Target, an Asp/Glu/hydantoin racemase from Actinomycetes (possibly one domain of it): MRIGVIRVVTTDDREQLDAHGRVIREELGVDTVSRCLPDQPDGVHDDATFALASAKVADLAARMEREDGVDALLVSCAADPGLALARAAVGVPVVGAGEAAARRALELGSKVGVLDLTTRTPDSVTSVLGPALVAALVPEGVRRTHDLRTDAGLAASVRAAERLVAMGADTLMFACTGMTTIGLAARLTDRVGVPVVDAVRAGARAAVRAAEGAAEGPARG

Starting minibinder, 64 residues: QRTEEEALEAMKEEEEILKVLKENGLDEELEEFAAKFEEKLKKLKGDKGFSYYRDKMEEILKER

Structure prediction before any mutation:
Amino acid sequence: MRIGVIRVVTTDDREQLDAHGRVIREELGVDTVSRCLPDQPDGVHDDATFALASAKVADLAARMEREDGVDALLVSCAADPGLALARAAVGVPVVGAGEAAARRALELGSKVGVLDLTTRTPDSVTSVLGPALVAALVPEGVRRTHDLRTDAGLAASVRAAERLVAMGADTLMFACTGMTTIGLAARLTDRVGVPVVDAVRAGARAAVRAAEGAAEGPARG
Amino acid sequence: QRTEEEALEAMKEEEEILKVLKENGLDEELEEFAAKFEEKLKKLKGDKGFSYYRDKMEEILKER
């Protein structure tokens, strides 16, 4: 089985490019191929960068289906840019990290708190969570995933998680995929005592399940 | 071949992308994206079974 990973930041750095794929291979034991969007140096962090990414995902999805022998694709961004266009462009399952994280959070609890790096939670996440969404918070002083590597950024993330739990959240999720490589979900779970859903891991598990479902015989009718 | 529902969701996403690109003054990117869908539209004009999607795509492109 091979999962194609679509990175929504343009990078020449092979470690940055493969950062999500490495976690998926190590944790799920499946093969991965990672590619990034062209002309997306700042990733996705506002409406303009979201639209720019959304405009390019389907072409990359089609290329990966044609060239990389993938059994499913993961759009590895919690904003799920270009997800509908990608699904229309390819025959393999396409999973969005944001939708998958939200669905996983609903499997674990009924009152979901969202940690994000922007003041606007992705529509794909809010649509899935519906009334289960307790609140969405941005850690104080954290504007990019880079800031989470500092002691101040980590402490702010813990405080935001604690506040979401105090507001009634029984489960937390990230609406940002940049937190995967620093293991933030596990660190916050240890501090706040509720499940914390990592979007890359949730997306990868959903992509594997979707690929396995496509290989199974006909459903009972 | 795409389901009717998948095609409609894709058209809705395309319309949102065009809107946001226009609202943010991203004119070069707007034209690049629109050109991709104009090329698809030319291919659809030769397929009588897809008249609904063809007409809807023409409407979306005129609004850019």

The site was a largely nonpolar, mostly helical surface, including target A48, A51, L52, A55, A84, L85 and A88, with the loop residue G82 and the acidic D47 and D59. Two binder helices lay against it. All structures and binding outcomes here came from computation, and none from experiment.

Each mutant was compared with the template, the best design up to that point. Mutated positions are the binder's, and the residues they touched are the target's.

## Mutant 1

The mutations were E to K at position 13 and E to R at position 29. E13, in the first helix, had packed on G82, A84 and L85 and hydrogen-bonded to the backbone of L83, A84 and L85. E29, in the second, had touched L52. The mutant was predicted to bind far worse, with no reliable pose. A carboxylate can accept hydrogen bonds from backbone amides and lysine cannot, which may explain the loss.

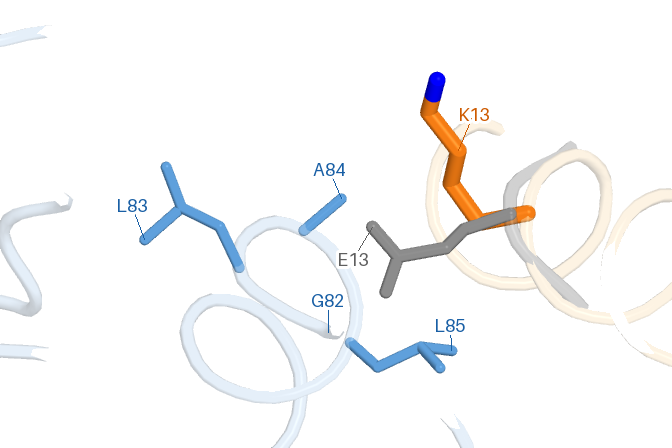
E to K at position 13 beside target G82, L83, A84 and L85, with the old side chain gray, the new orange and the target blue. These views use one predicted model apiece and draw its polar contacts as dashes; the text follows the consensus of the predictions, so the two can differ.

## Mutant 2

This mutant combined E to D at position 13, I to L at 17, L to W at 21 and L to F at 26. Near the E13 hydrogen bonds, I17 had touched S54 and A55, L21 had touched A51 and L52, and the loop residue L26 had met L52. Predicted binding was far worse, and no dependable placement emerged. Aspartate may have been too short to reach the backbone, though the other mutations could have contributed.

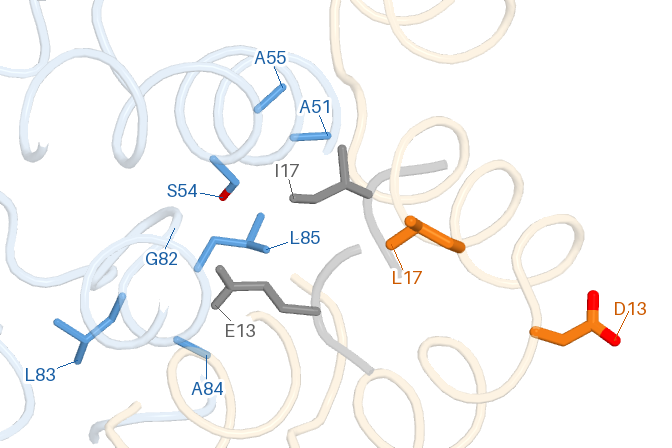
E to D at position 13 and I to L at 17, laid onto the template's pose near target S54, A55 and G82 to L85.

## Mutant 3

N to W at position 24 and E to W at 29 replaced side chains resting on A48 and L52, respectively. The pair was predicted to bind far worse, and its position was uncertain. Two large rings may have crowded the interface.

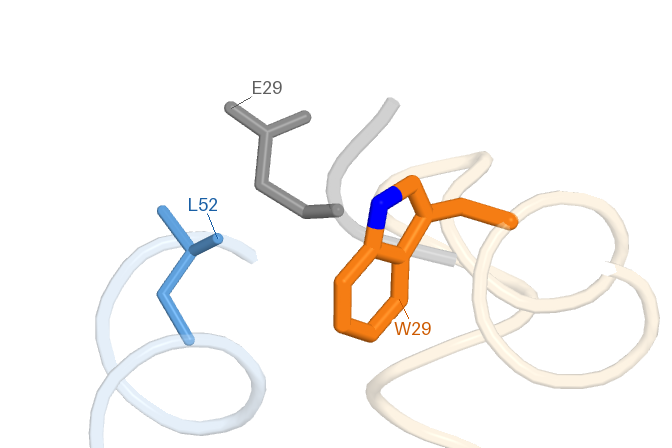
E to W at position 29, laid onto the template's pose beside target L52.

## Mutant 4

R to I at position 2 altered a loop residue lying on A88, and K to L at 40 altered a second-helix residue without a stable contact. This mutant was predicted to bind better and became the template. I2 still met A88, while L40 reached A88 and A89. Nonpolar side chains probably suited these alanines, although neither mutation was tried alone.

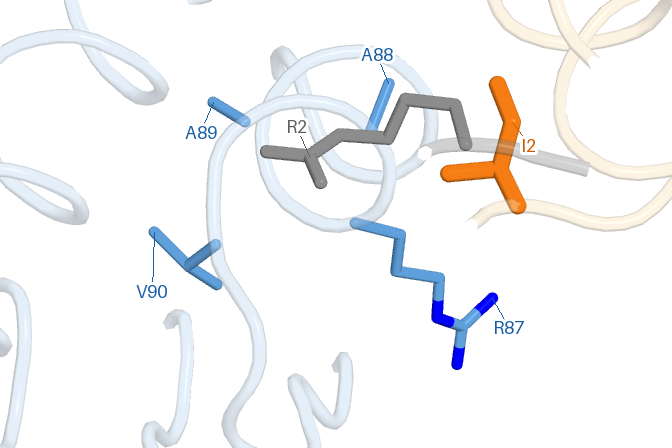
R to I at position 2 near target R87, A88, A89 and V90.

## Mutant 5

E to L at position 29 came with F to I at 33. E29 had touched L52, and F33 had bridged A55 and L85. The model predicted far worse binding. L29 only grazed L52, and I33 kept A55 but lost L85, although binder I17 gained A51. Isoleucine probably lacked the ring's reach.

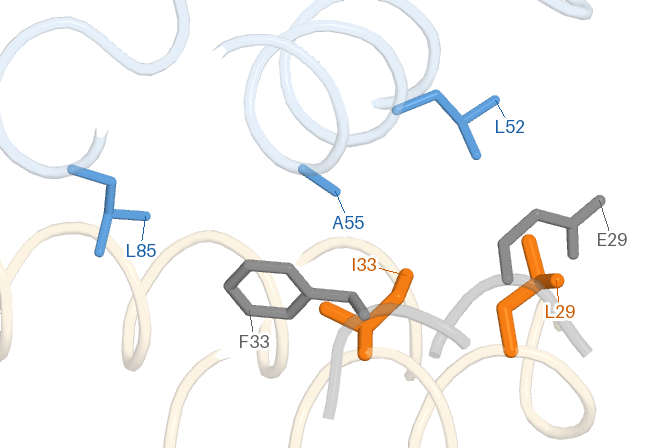
F to I at position 33 and E to L at 29 near target L52, A55 and L85.

## Mutant 6

The mutations were E to A at position 9, which had brushed A84, and E to K at 23, which had no lasting contact. Predicted binding was essentially unchanged, so the template stayed. Contacts were also unchanged, suggesting that both positions were peripheral.

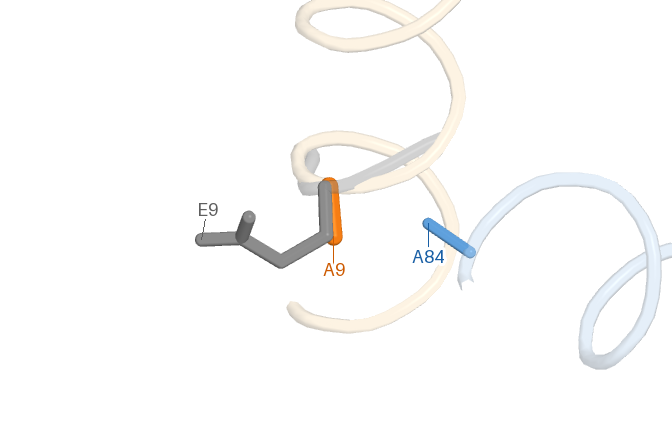
E to A at position 9 beside target A84.

## Mutant 7

This mutant carried A to R at position 10, E to D at 13, L to M at 21 and K to R at 36. A10 had sat against L85, E13 had held the backbone, L21 had covered A51 and L52, and K36 had formed a salt bridge with D59. It was predicted to bind far worse and found no convincing pose. Shortening E13 was again a suspect, as was fitting arginine into an alanine's space.

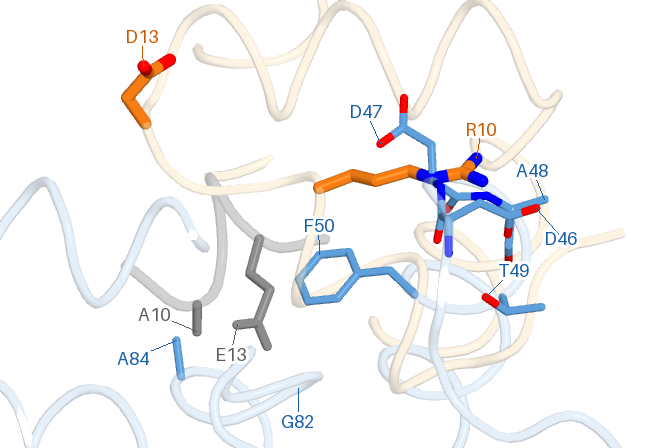
E to D at position 13 and A to R at 10, laid onto the template's pose near target D46 to F50, G82 and A84.

## Mutant 8

The first helix received E to A at position 14, I to T at 17 and V to T at 20, and a loop received D to Y at 47. E14 had skimmed L85, I17 had touched S54 and A55, and V20 had touched target D47 and A51. Binder D47 had no steady partner. Binding was predicted to be far better, and all four were carried forward. The contacts stayed the same and did not explain the gain. Threonine may have suited the partly polar surface around target D47 and S54.

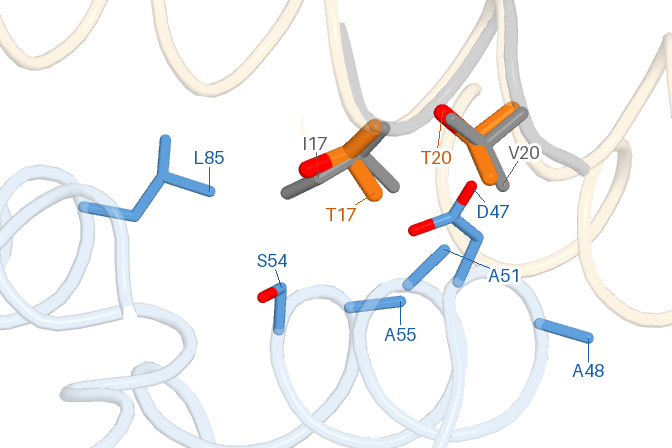
I to T at position 17 and V to T at 20 near target D47, A51, S54 and A55.

## Mutant 9

E to I at position 9 replaced a residue grazing A84, and K to Y at 43 replaced one that, in this template, hydrogen-bonded to the A89 backbone. The mutant was predicted to bind worse. I9 packed on A84, but Y43 merely brushed A88, so the lost bond may have outweighed the new packing.

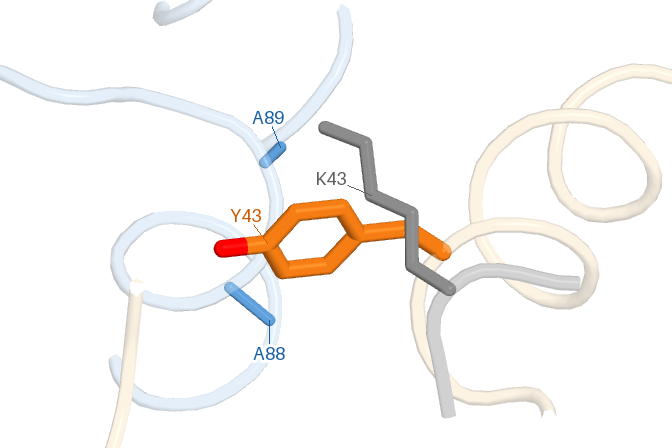
K to Y at position 43 near target A88 and A89.

## Mutant 10

The mutations were A to G at position 10, A to V at 14, E to L at 29 and F to A at 37. A10 and F37 had packed on L85, A14 had grazed it, and E29 had met L52. Far worse binding was predicted. G10 and A37 left L85, although V14 and binder L40 now reached it and L29 added A55. Binder E13 traded its bonds to the L83 and A84 backbone for bonds to S54 and the G82 backbone. Thinner packing around L85 may have shifted this anchor.

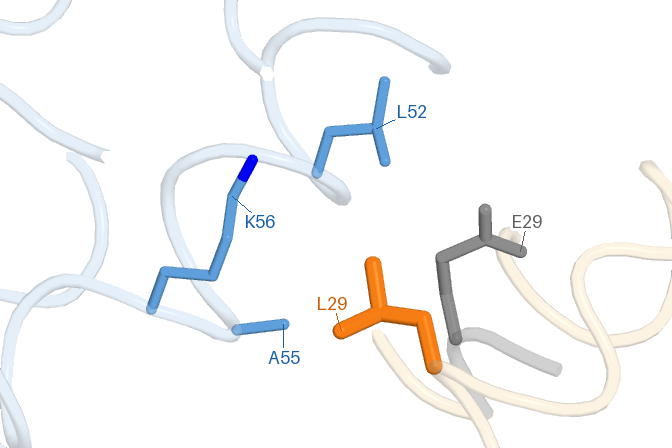
E to L at position 29 near target L52, A55 and K56.

## Mutant 11

I to V at position 2 joined A to R at 14, F to W at 33 and F to Y at 37. I2 had touched A88, A14 had skimmed L85, and both phenylalanines had packed on L85, with F33 also on A55. This combination was predicted to bind far worse. Only Y37 lost its contact, perhaps because a hydroxyl suited the nonpolar patch poorly.

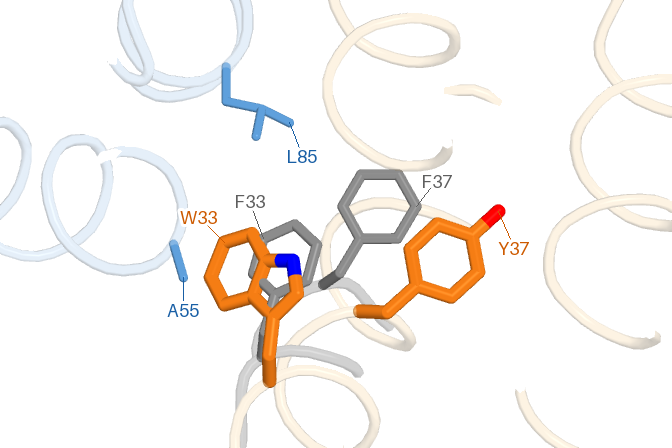
F to W at position 33 and F to Y at 37 near target A55 and L85.

## Mutant 12

A to F at position 14 enlarged a residue at the edge of L85, and F to K at 33 replaced the ring between A55 and L85. The prediction was for far worse binding, without a trustworthy pose. Burying a charge at position 33 was a plausible cause.

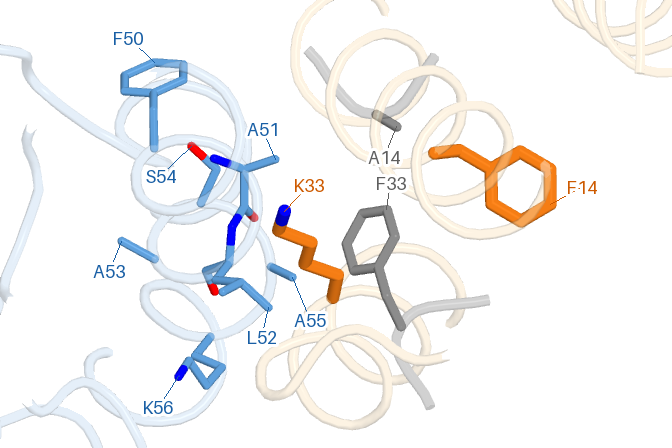
F to K at position 33 and A to F at 14, laid onto the template's pose near target F50 to K56.

## Mutant 13

L to F at position 21 changed the residue on A51 and L52, while E to K at 28 changed one with no regular contact. The mutant was predicted to bind better and became the template. F21 added A55, and binder K36 gained a hydrogen bond to the A55 backbone. Binder T17 lost S54 and A55, and binder L26 no longer packed on L52. The flat ring probably covered the alanines more fully, though K28 may have contributed.

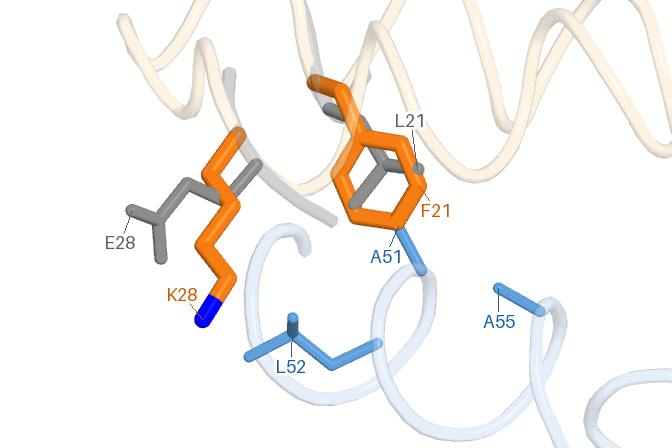
L to F at position 21 and E to K at 28, with target A51, L52 and A55.

## Mutant 14

This mutant had K to E at position 19, E to A at 29, F to Y at 33 and K to A at 45. Neither lysine had a persistent contact, whereas E29 had touched L52 and F33 had spanned A55 and L85. It was predicted to bind far worse. A29 scarcely reached L52, Y33 lost L85, and binder K36 lost its backbone bond. The second helix had probably become less well seated.

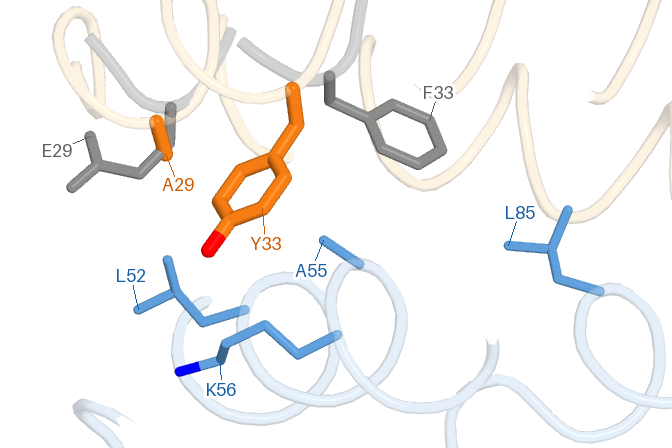
F to Y at position 33 and E to A at 29 near target L52, A55, K56 and L85.

## Mutant 15

D to Y at position 27 and K to P at 43 both altered second-helix residues with no steady contact in this template. Binding was predicted to be far worse. Neither new residue gained a partner, and binder K36 lost its bond to A55. Proline may have distorted the helix.

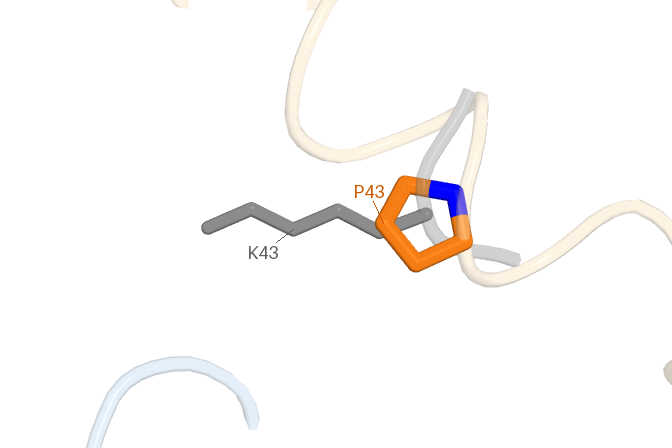
K to P at position 43, with no target residue close enough to draw.

## Mutant 16

I to L at position 2 and L to F at 26 changed loop residues that had packed on A88 and brushed A48, respectively. The pair was predicted to bind far worse. L2 kept A88, and F26 packed on both A48 and L52, so the contacts did not account for the drop.

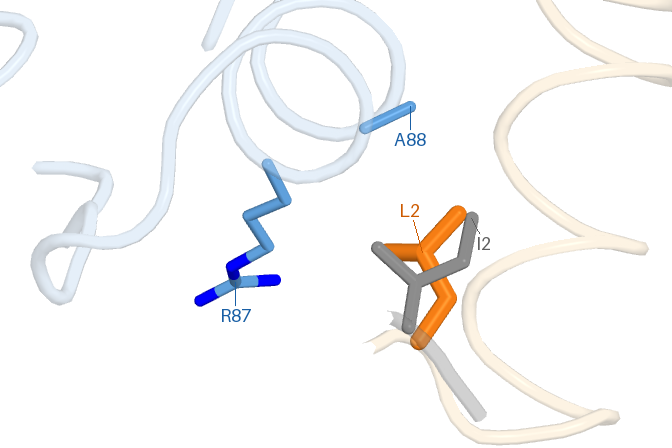
I to L at position 2 near target R87 and A88.

## The final design

Mutant 13 was the best overall, predicted to bind far better than the start and with a confidently modelled interface. It retained I2, A14, T17, T20, F21, K28, L40 and Y47.

Final sequence: QITEEEALEAMKEAEETLKTFKENGLDKELEEFAAKFEELLKKLKGYKGFSYYRDKMEEILKER

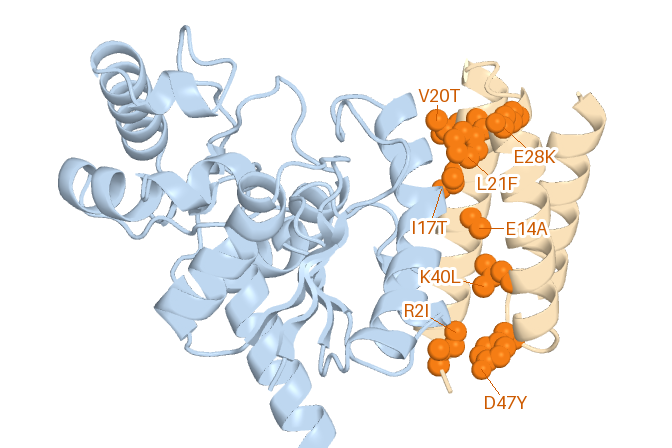
The final complex, with the target pale blue, the binder pale orange and side chains that differ from the start as orange spheres.

## What the predictions favored

The predictions favored glutamate at binder position 13, hydrogen-bonded to the backbone of target L83 to L85. Every mutant with lysine or aspartate there lost its pose. They also favored nonpolar cover, with binder F21 over target A51, L52 and A55, binder F33 across target A55 and L85, small binder A10 against target L85, and binder I2 on target A88. Binder T17 and T20 lay on target A51, binder E29 on target L52, and binder K36 paired with target D59.

The changes to avoid were replacing binder E13, E29, F33 or F37, putting phenylalanine at 26, and placing proline in the second helix. Mutations always came in groups, so these were patterns rather than isolated effects, and added contacts alone did not ensure better predicted binding.